Client: Which surface of the target, a YdhG-like domain-containing protein from Paraglaciecola, does this 92-residue minibinder cover?

Target: MEYILNTQEDKRERLLKVMTCIEQCAPLASLSMDYNMPTFRTEQGWISVANQKHYLSVYTCQAEHIAAYKMLYPKQKTGKGCINFSDKDAIDFAALTDVINNALSE

Starting binder: NPNDSPEEKLRKALALEFKFKLQMMKYLLNHYAELRKEAGLPDDALVKSARKAYNEIKRIGSSGRKTPAELIVLIGAVDVASNALKSAIQNS

Structure prediction before any mutation:
């Protein structure tokens, strides 16, 4: 139980850092909870962020939006249009800014 | 468009919502199916039913102009499947 509780606080901290990064990149994006996931939308697109059991997932509206991140970190676990940061993965927030801008900015 | 009727403004908003939520459903489905594959597990009933639902909803949504009422029904079907997929991902 104590291990699980400490893990939950660490996961919340990473989620808040990612959300803060998105808010700084796209301060006019609307924020909603879709399927219990914080979701940021503009007229151009969307990003959703979720703590999963073993990952922090960043979903984007198109597969191409994560391409630059994948080029910098080819070993980073990804899916189609999503980056899945394990609990041990570092997050490169500068590179994540490119993902955010591709999804939300015009 | 500020000149659109109230009903057309509603229809456009619902059409955008439908497009957005259908895209989210697709990515949630792909993610859940991949989690099962990585665990060495076959597609379960949820993957199979969600894939069938996604294909049918996409087919219906592409088959001409939709009314607000039709879009509400389509969004509801997407919401049911997406909630189940997100819950399954959360518990995987």
């Amino acid at each position: 139980m104590e291990y699980i509780l400490n893990t939950q606080e660490d996961k919340r901290e990473r989620l808040l850092k990612v959300m803060t990064c998105i808010e700084q990149c796209a301060p006019l994006a609307s924020l909603s909870m879709d399927y219990n996931m914080p979701t940021f939308r503009t007229e151009q697109g969307w990003i959703s962020v979720a703590n999963q059991k073993h990952y922090l997932s960043v979903y984007t509206c198109q597969a191409e939006h994560i391409a630059a991140y994948k080029m910098l970190y080819p070993k980073q676990k990804t899916g189609k249009g999503c980056i899945n940061f394990s609990d041990k993965d570092a997050i490169d927030f500068a590179a994540l800014t490119d993902v955010i801008n591709n999804a939300l900015s015009e | 468009n500020p000149n659109d009727s109230p009903e057309e403004k509603l229809r456009k908003a619902l059409a955008l919502e439908f497009k957005f939520k259908l895209q989210m459903m697709k990515y949630l489905l792909n993610h859940y199916a991949e989690l099962r594959k990585e665990a060495g597990l076959p597609d379960d009933a949820l993957v199979k039913s969600a894939r069938k639902a996604y294909n049918e909803i996409k087919r219906i949504g592409s088959s001409g102009r939709k009314t607000p009422a039709e879009l509400i029904v389509l969004i509801g079907a997407v919401d049911v499947a997406s909630n189940a997929l997100k819950s399954a991902i959360q518990n995987s």

Consultant: It covers several strands and their neighbouring loops. The binder's first helix lies across the target's Arg41, Trp46, Met37 and Tyr59, while its third helix meets the loops carrying Tyr35 and Gln52. All structures and binding effects here are computed predictions, not experimental measurements. Each mutant is compared with the template, meaning the best design so far.

Client: What is the expected outcome of Phe20Glu?

Consultant: Probably diminished binding. Phe20, on the first helix, rests against the target's Asp34, Thr39, Arg41 and Trp46, and the mutant has no reliable placement. Glutamate likely cannot replace that broad aromatic surface, even with an arginine nearby.

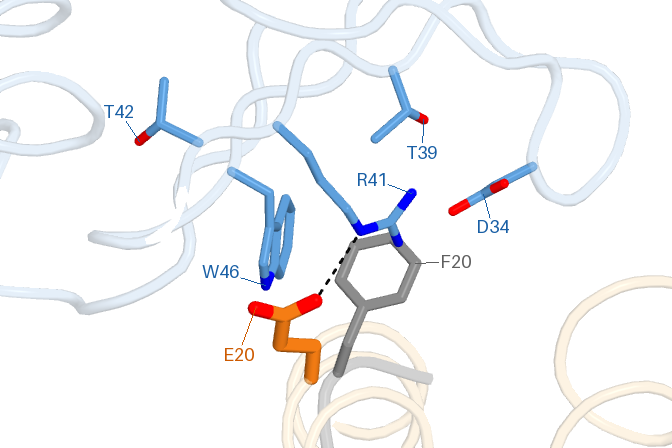
Phe20Glu near target Asp34, Thr39, Arg41 and Trp46, with the old side chain gray, the new one orange and target residues blue. Throughout, dashed lines are the polar contacts of just the one model drawn; only those that persist from model to model count as bonds in the text.

Client: Suppose I claim Phe20Lys + Gln23Phe + Leu28Trp binds better than the template. Do you agree?

Consultant: I disagree; it is predicted to bind worse. Besides removing the Phe20 ring, it replaces Gln23, which hydrogen-bonds to target Trp46, and enlarges Leu28, which sits against target Met37 and Tyr59. No convincing complex emerges, and the blame cannot be divided.

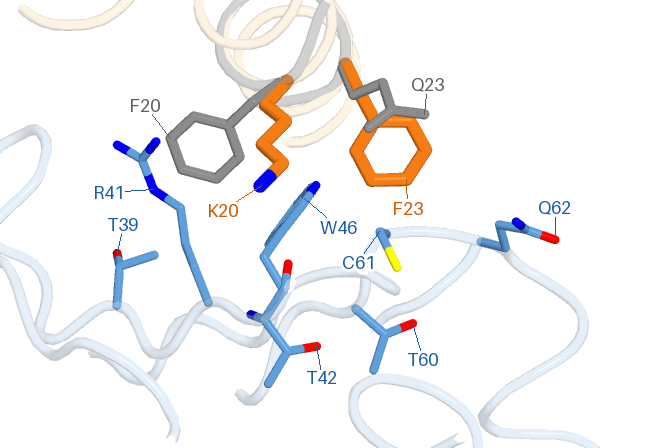
Phe20Lys and Gln23Phe laid onto the template's pose, near target Thr39, Arg41, Trp46 and Cys61.

Client: With Asp79Met, is binding tightened or loosened?

Consultant: Loosened, by the look of the prediction. Asp79, on the third helix, touches target Tyr35 and hydrogen-bonds to it. Methionine is a poor hydrogen-bond partner, which may be why the binder's position becomes uncertain.

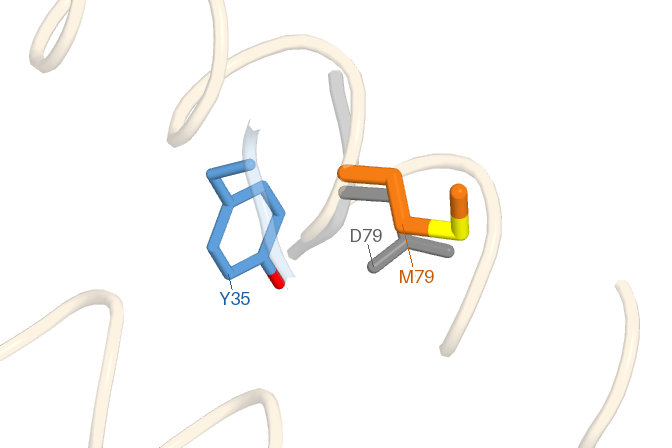
Asp79Met beside target Tyr35.

Client: Is Gln23Trp + Asp79Met + Lys86Val worse than the template?

Consultant: Yes, it is modelled as worse, with no dependable pose. The edits replace hydrogen-bond partners of target Trp46 and Tyr35, and shorten a side chain lying against target Tyr35 and Met37. Asp79Met is unfavorable alone, so this says little about the other two.

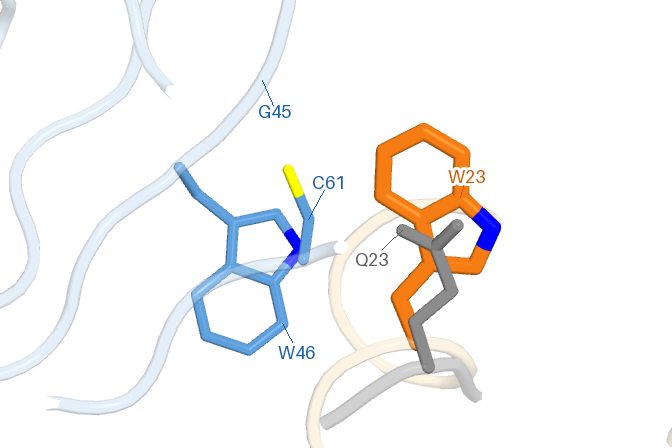
Gln23Trp near target Gly45, Trp46 and Cys61.

Client: Is Asp79Leu better, worse or the same?

Consultant: Worse, as computed, and again without a settled pose. Leucine resembles aspartate in shape but cannot hydrogen-bond to target Tyr35 through its side chain. Together with the methionine result, this suggests that greasy contact alone is insufficient here.

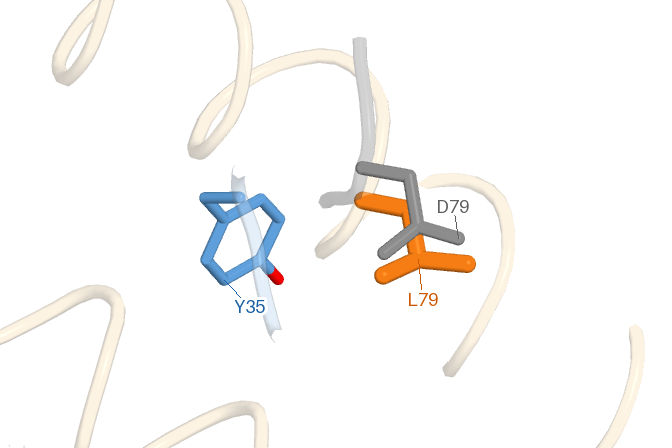
Asp79Leu beside target Tyr35.

Client: What should I expect from Met24Asn?

Consultant: Weaker predicted binding. Met24 reaches from the first helix among the target's Asp34, Tyr35, Met37 and Trp46. The mutant cannot be placed with confidence; short, polar asparagine presumably fills that largely hydrophobic space poorly.

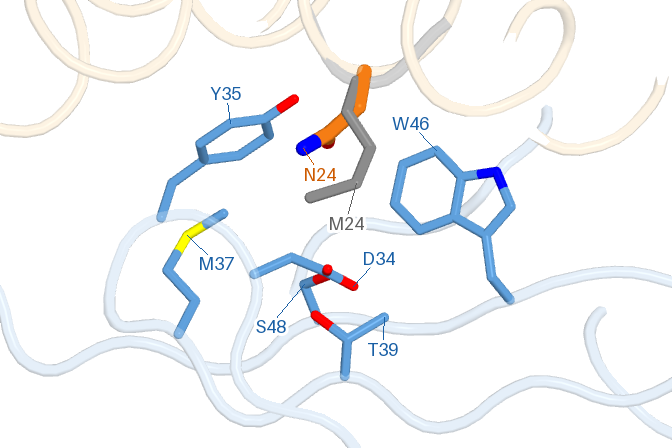
Met24Asn laid onto the template's pose, among target Asp34, Tyr35, Met37 and Trp46.

Client: Agree or disagree: Lys86Gln binds better than the template?

Consultant: Agree, it is predicted to bind far better, and it becomes the template. Glutamine keeps lysine's contacts with target Tyr35 and Met37 and adds a hydrogen bond to target Gln52. Elsewhere, binder Phe20 gains contact with target Gly45 and bonds through its backbone to Trp46, and binder His31 hydrogen-bonds to target Tyr55, although binder Met24 leaves target Asp34. The neutral amide may let the whole interface seat better.

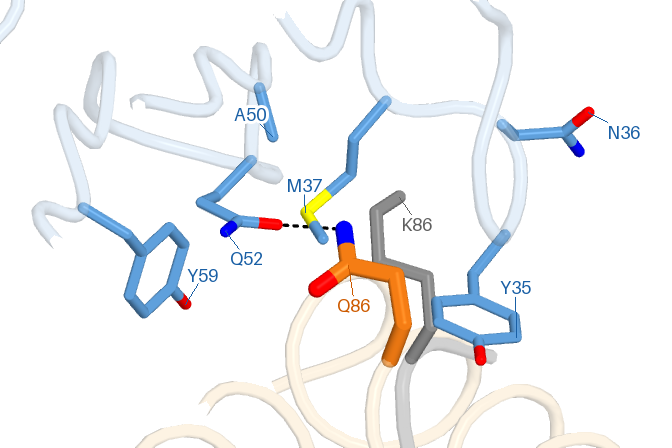
Lys86Gln near target Tyr35, Met37 and Gln52.

Client: Does Ile89Trp tighten or loosen binding?

Consultant: It loosens it greatly in the prediction. Ile89, on the third helix, touches target Gln52, while tryptophan also reaches Ala50, Ser57 and Tyr59. However, binder Phe20 loses its new contacts, and binder Tyr27 loses a hydrogen bond to the target's Ala63 backbone. Extra bulk on one helix seems to unseat the other.

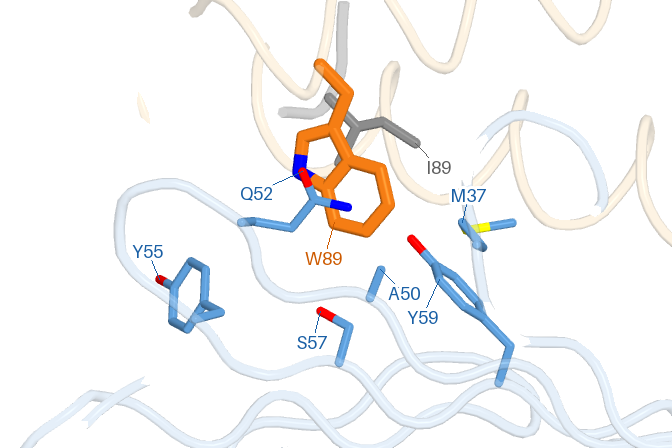
Ile89Trp near target Ala50, Gln52, Ser57 and Tyr59.

Client: Is Lys21Glu + Asp79Phe + Gln86His a worse binder than the template?

Consultant: Yes, it is computed to be far worse, with no trustworthy pose. Binder Lys21 lies near the like-charged target Arg41, so reversing its charge looks reasonable. But all three original residues touch target Tyr35, and the hydrogen-bond partners of target Tyr35 and Gln52 change too. No single cause stands out.

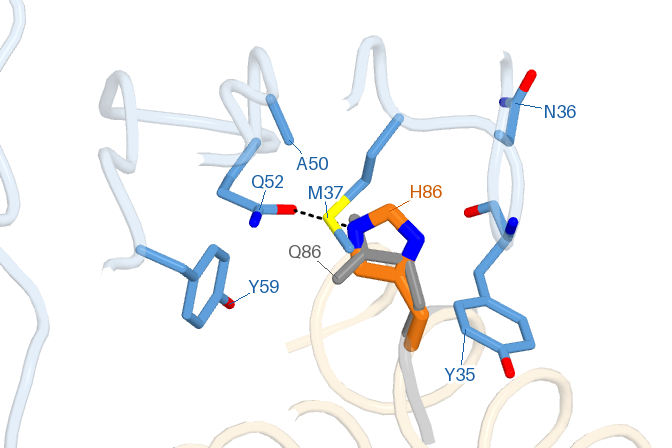
Gln86His near target Tyr35, Met37 and Gln52.

Client: How does Asp79Glu + Gln86Glu + Ile89Val compare: better, worse or the same?

Consultant: Far worse in predicted binding, and its placement is unresolved. The edits look conservative, yet together they lengthen the partner of target Tyr35, put a charge beside target Met37 and trim the contact with target Gln52. Any of these could contribute.

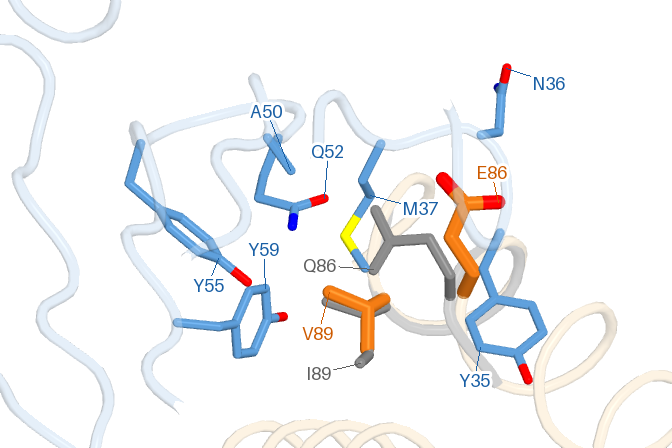
Gln86Glu and Ile89Val near target Tyr35, Met37 and Gln52.

Client: What is the expected outcome of Leu16His?

Consultant: Probably much diminished binding. Leu16, on the first helix, only grazes target Glu43, and histidine only grazes target Arg41. The harm may be indirect: binder Phe20 loses its Gly45 contact and backbone bond to Trp46 on the target, binder Met24 leaves target Met37, and binder Glu17, though pairing with target Arg41, nears the target's negative Asp34.

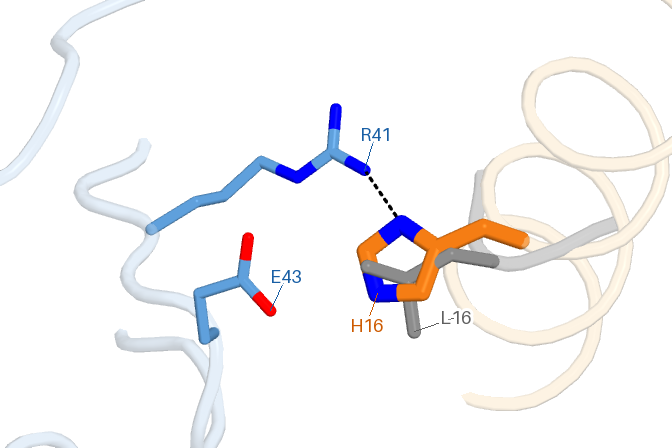
Leu16His near target Arg41 and Glu43.

Client: Say I claim that Glu17Asp beats the template. Do you agree?

Consultant: I agree; modelled binding improves, and the edit is carried forward. Glu17 pairs with target Arg41 in the starting design but has no steady partner in the template. Aspartate forms that salt bridge, perhaps because its shorter chain holds the charge in place. Binder Met24 trades target Met37 for Asp34, and binder Phe20 loses its backbone bond, which thus seems dispensable.

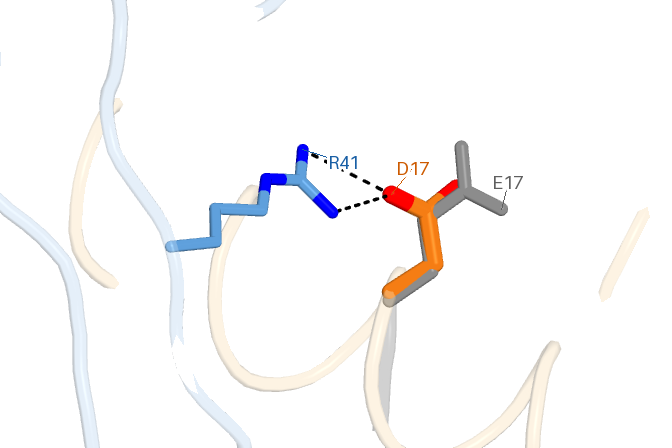
Glu17Asp beside target Arg41.

Client: With Tyr54Phe, is binding tightened or loosened?

Consultant: Seemingly neither, going by the prediction, so the template stays. Position 54 is on the binder's second helix, where neither ring makes lasting contact with the target.

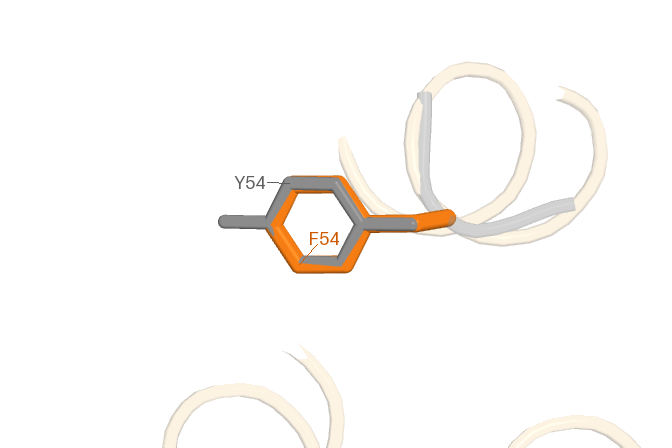
Tyr54Phe, with no target residue close enough to be drawn.

Client: Is Ser82Ala worse than the template?

Consultant: No, it is predicted to be better, and it joins the template. Both side chains lean from the third helix onto target Tyr35, so the contacts do not explain the gain. Possibly a plain methyl suits the ring better than a hydroxyl does, and alanine also favors helices.

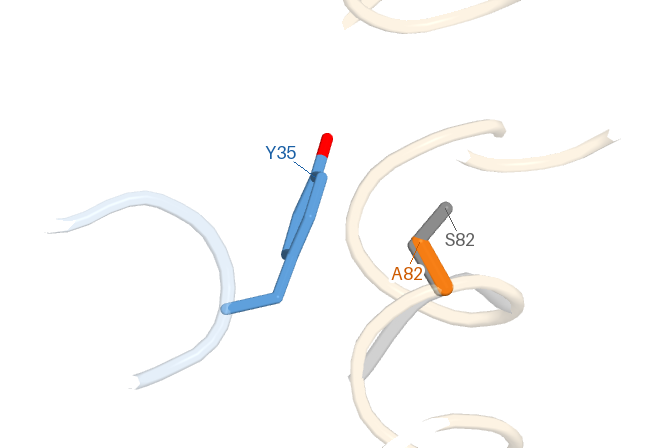
Ser82Ala beside target Tyr35.

Client: Is Leu16Tyr better, worse or the same?

Consultant: Far worse, as modelled. Leucine's faint touch on target Glu43 disappears, tyrosine finds no steady partner, and binder Met24 picks up target Thr39. These small shifts leave the large drop unexplained, though both rings tried at position 16 fare badly.

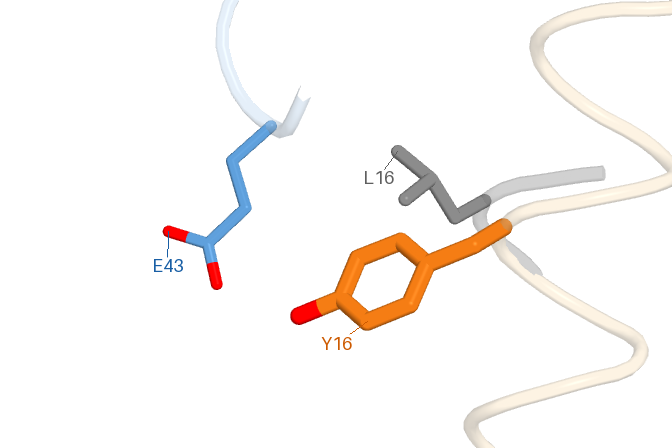
Leu16Tyr near target Glu43.

Client: What should I expect from Lys21Trp + Asn30Trp + Asn91Asp?

Consultant: Much weaker predicted binding, with no clear docking position. Binder Lys21 lies against target Tyr35, while Asn30 and Asn91 merely brush the target's Lys80 and Lys53, respectively. Two tryptophans might crowd the first helix's face, but the edits are not separated.

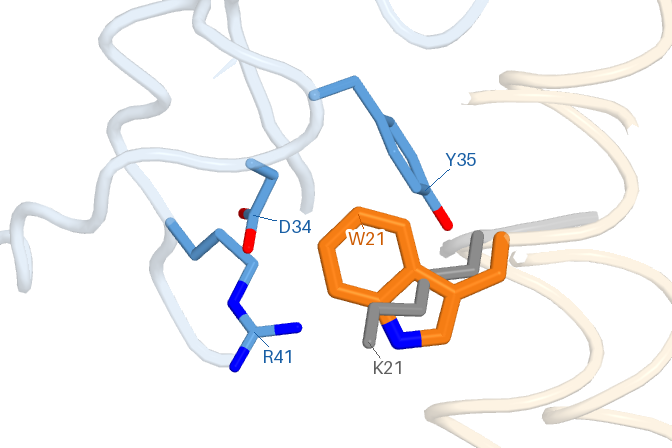
Lys21Trp near target Asp34, Tyr35 and Arg41.

Client: Agree or disagree: Gln86Lys binds better than the template?

Consultant: Disagree; they are computed to be about equal, so glutamine stays. Both residues touch target Tyr35 and Met37, and with lysine, binder Gln90 gains contact with target Gln52. In this template Gln86 no longer hydrogen-bonds to that residue, so its earlier large advantage apparently depends on the surrounding design.

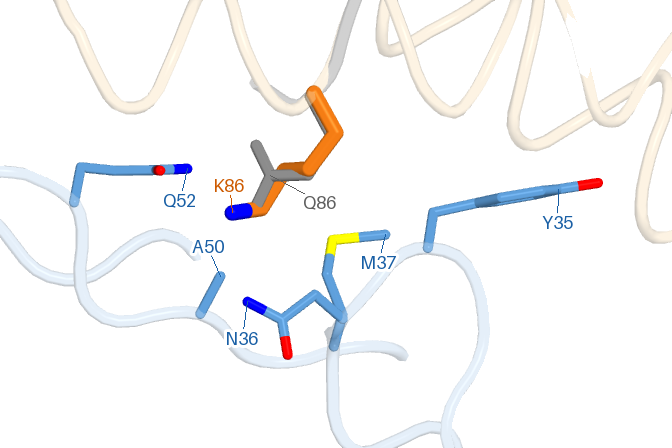
Gln86Lys near target Tyr35, Met37 and Gln52.

Client: Does Tyr27Ala + Glu34Asp + Val78Thr tighten or loosen binding?

Consultant: It tightens predicted binding, and all three edits are kept. Binder Tyr27 lies against the target's Trp46, Cys61, Gln62, Lys80 and Gly81 and bonds to its Ala63 backbone. Alanine only skims the surface, while binder Gln23 now reaches target Cys61. The binder's new Asp34 just grazes target Gly79, and Thr78, like valine, hardly meets target Tyr35. Removing the ring may let the first helix settle, but no edit can be credited alone.

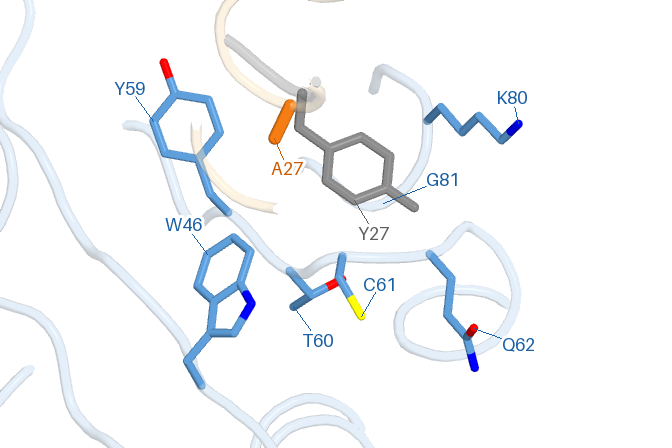
Tyr27Ala near target Trp46, Tyr59, Cys61 and Lys80.

Client: Is Leu28Trp worse than the template?

Consultant: Yes, it is expected to bind worse. Tryptophan keeps leucine's contacts with target Met37 and Tyr59 and adds Tyr35, but binder Gln23 loses target Cys61. As at position 89, a larger side chain seems to gain local contact at a cost elsewhere.

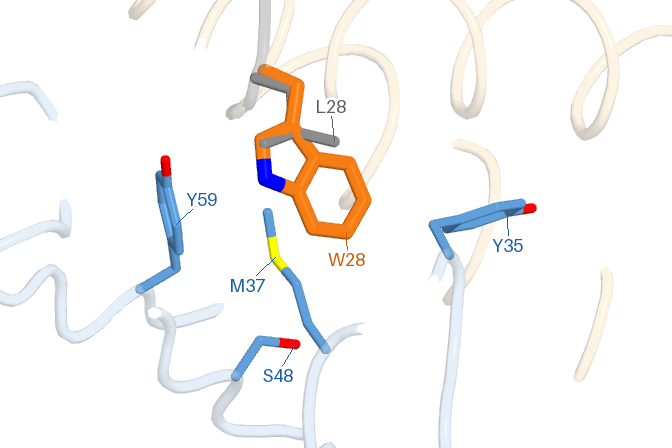
Leu28Trp near target Tyr35, Met37 and Tyr59.

Client: Which design is best overall?

Consultant: The one carrying Glu17Asp + Tyr27Ala + Glu34Asp + Val78Thr + Ser82Ala + Lys86Gln. It is predicted to bind far better than the start, with a confidently modelled interface.

Its sequence: NPNDSPEEKLRKALALDFKFKLQMMKALLNHYADLRKEAGLPDDALVKSARKAYNEIKRIGSSGRKTPAELIVLIGATDVAANALQSAIQNS

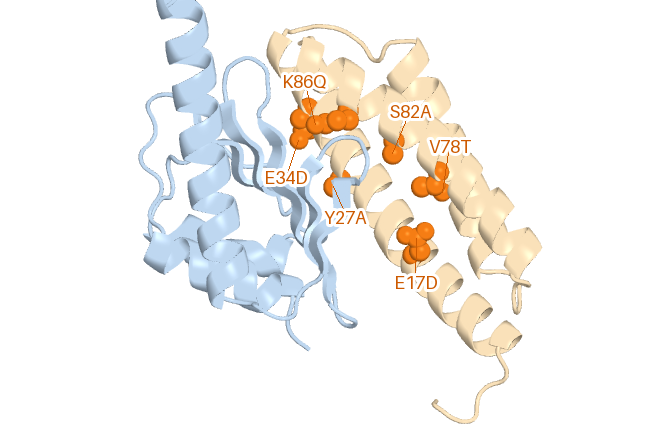
The whole final complex, with the target pale blue, the binder pale orange and side chains that differ from the start as orange spheres.

Client: So what does this target want from a binder?

Consultant: On the first helix, the predictions favor a hydrophobic center: aromatic Phe20 and flexible Met24 against target Trp46, and medium-sized Leu28 against target Met37 and Tyr59. Polar residues flank it. Binder Asp17 and Glu38 pair with target Arg41 and Lys77, respectively, while binder Gln23 hydrogen-bonds to target Trp46 and binder His31 to target Tyr55 and Tyr59.

On the third helix, they favor surrounding target Tyr35 with hydrogen-bonding Asp79 and small Ala82, alongside Asn83. Binder Ile89 meets target Gln52, and binder Gln90 bonds to the target's Asn51 backbone. Glutamine suits position 86, although lysine matches it in a later template, and alanine at 27 is favored in company with its two partner edits.

The predictions argue against charges at binder position 20, a short polar residue at 24, hydrophobic replacements at 79, rings at 16, and tryptophan at 28 or 89. They favor side chains that let both helices sit well together over those that simply touch more of the target.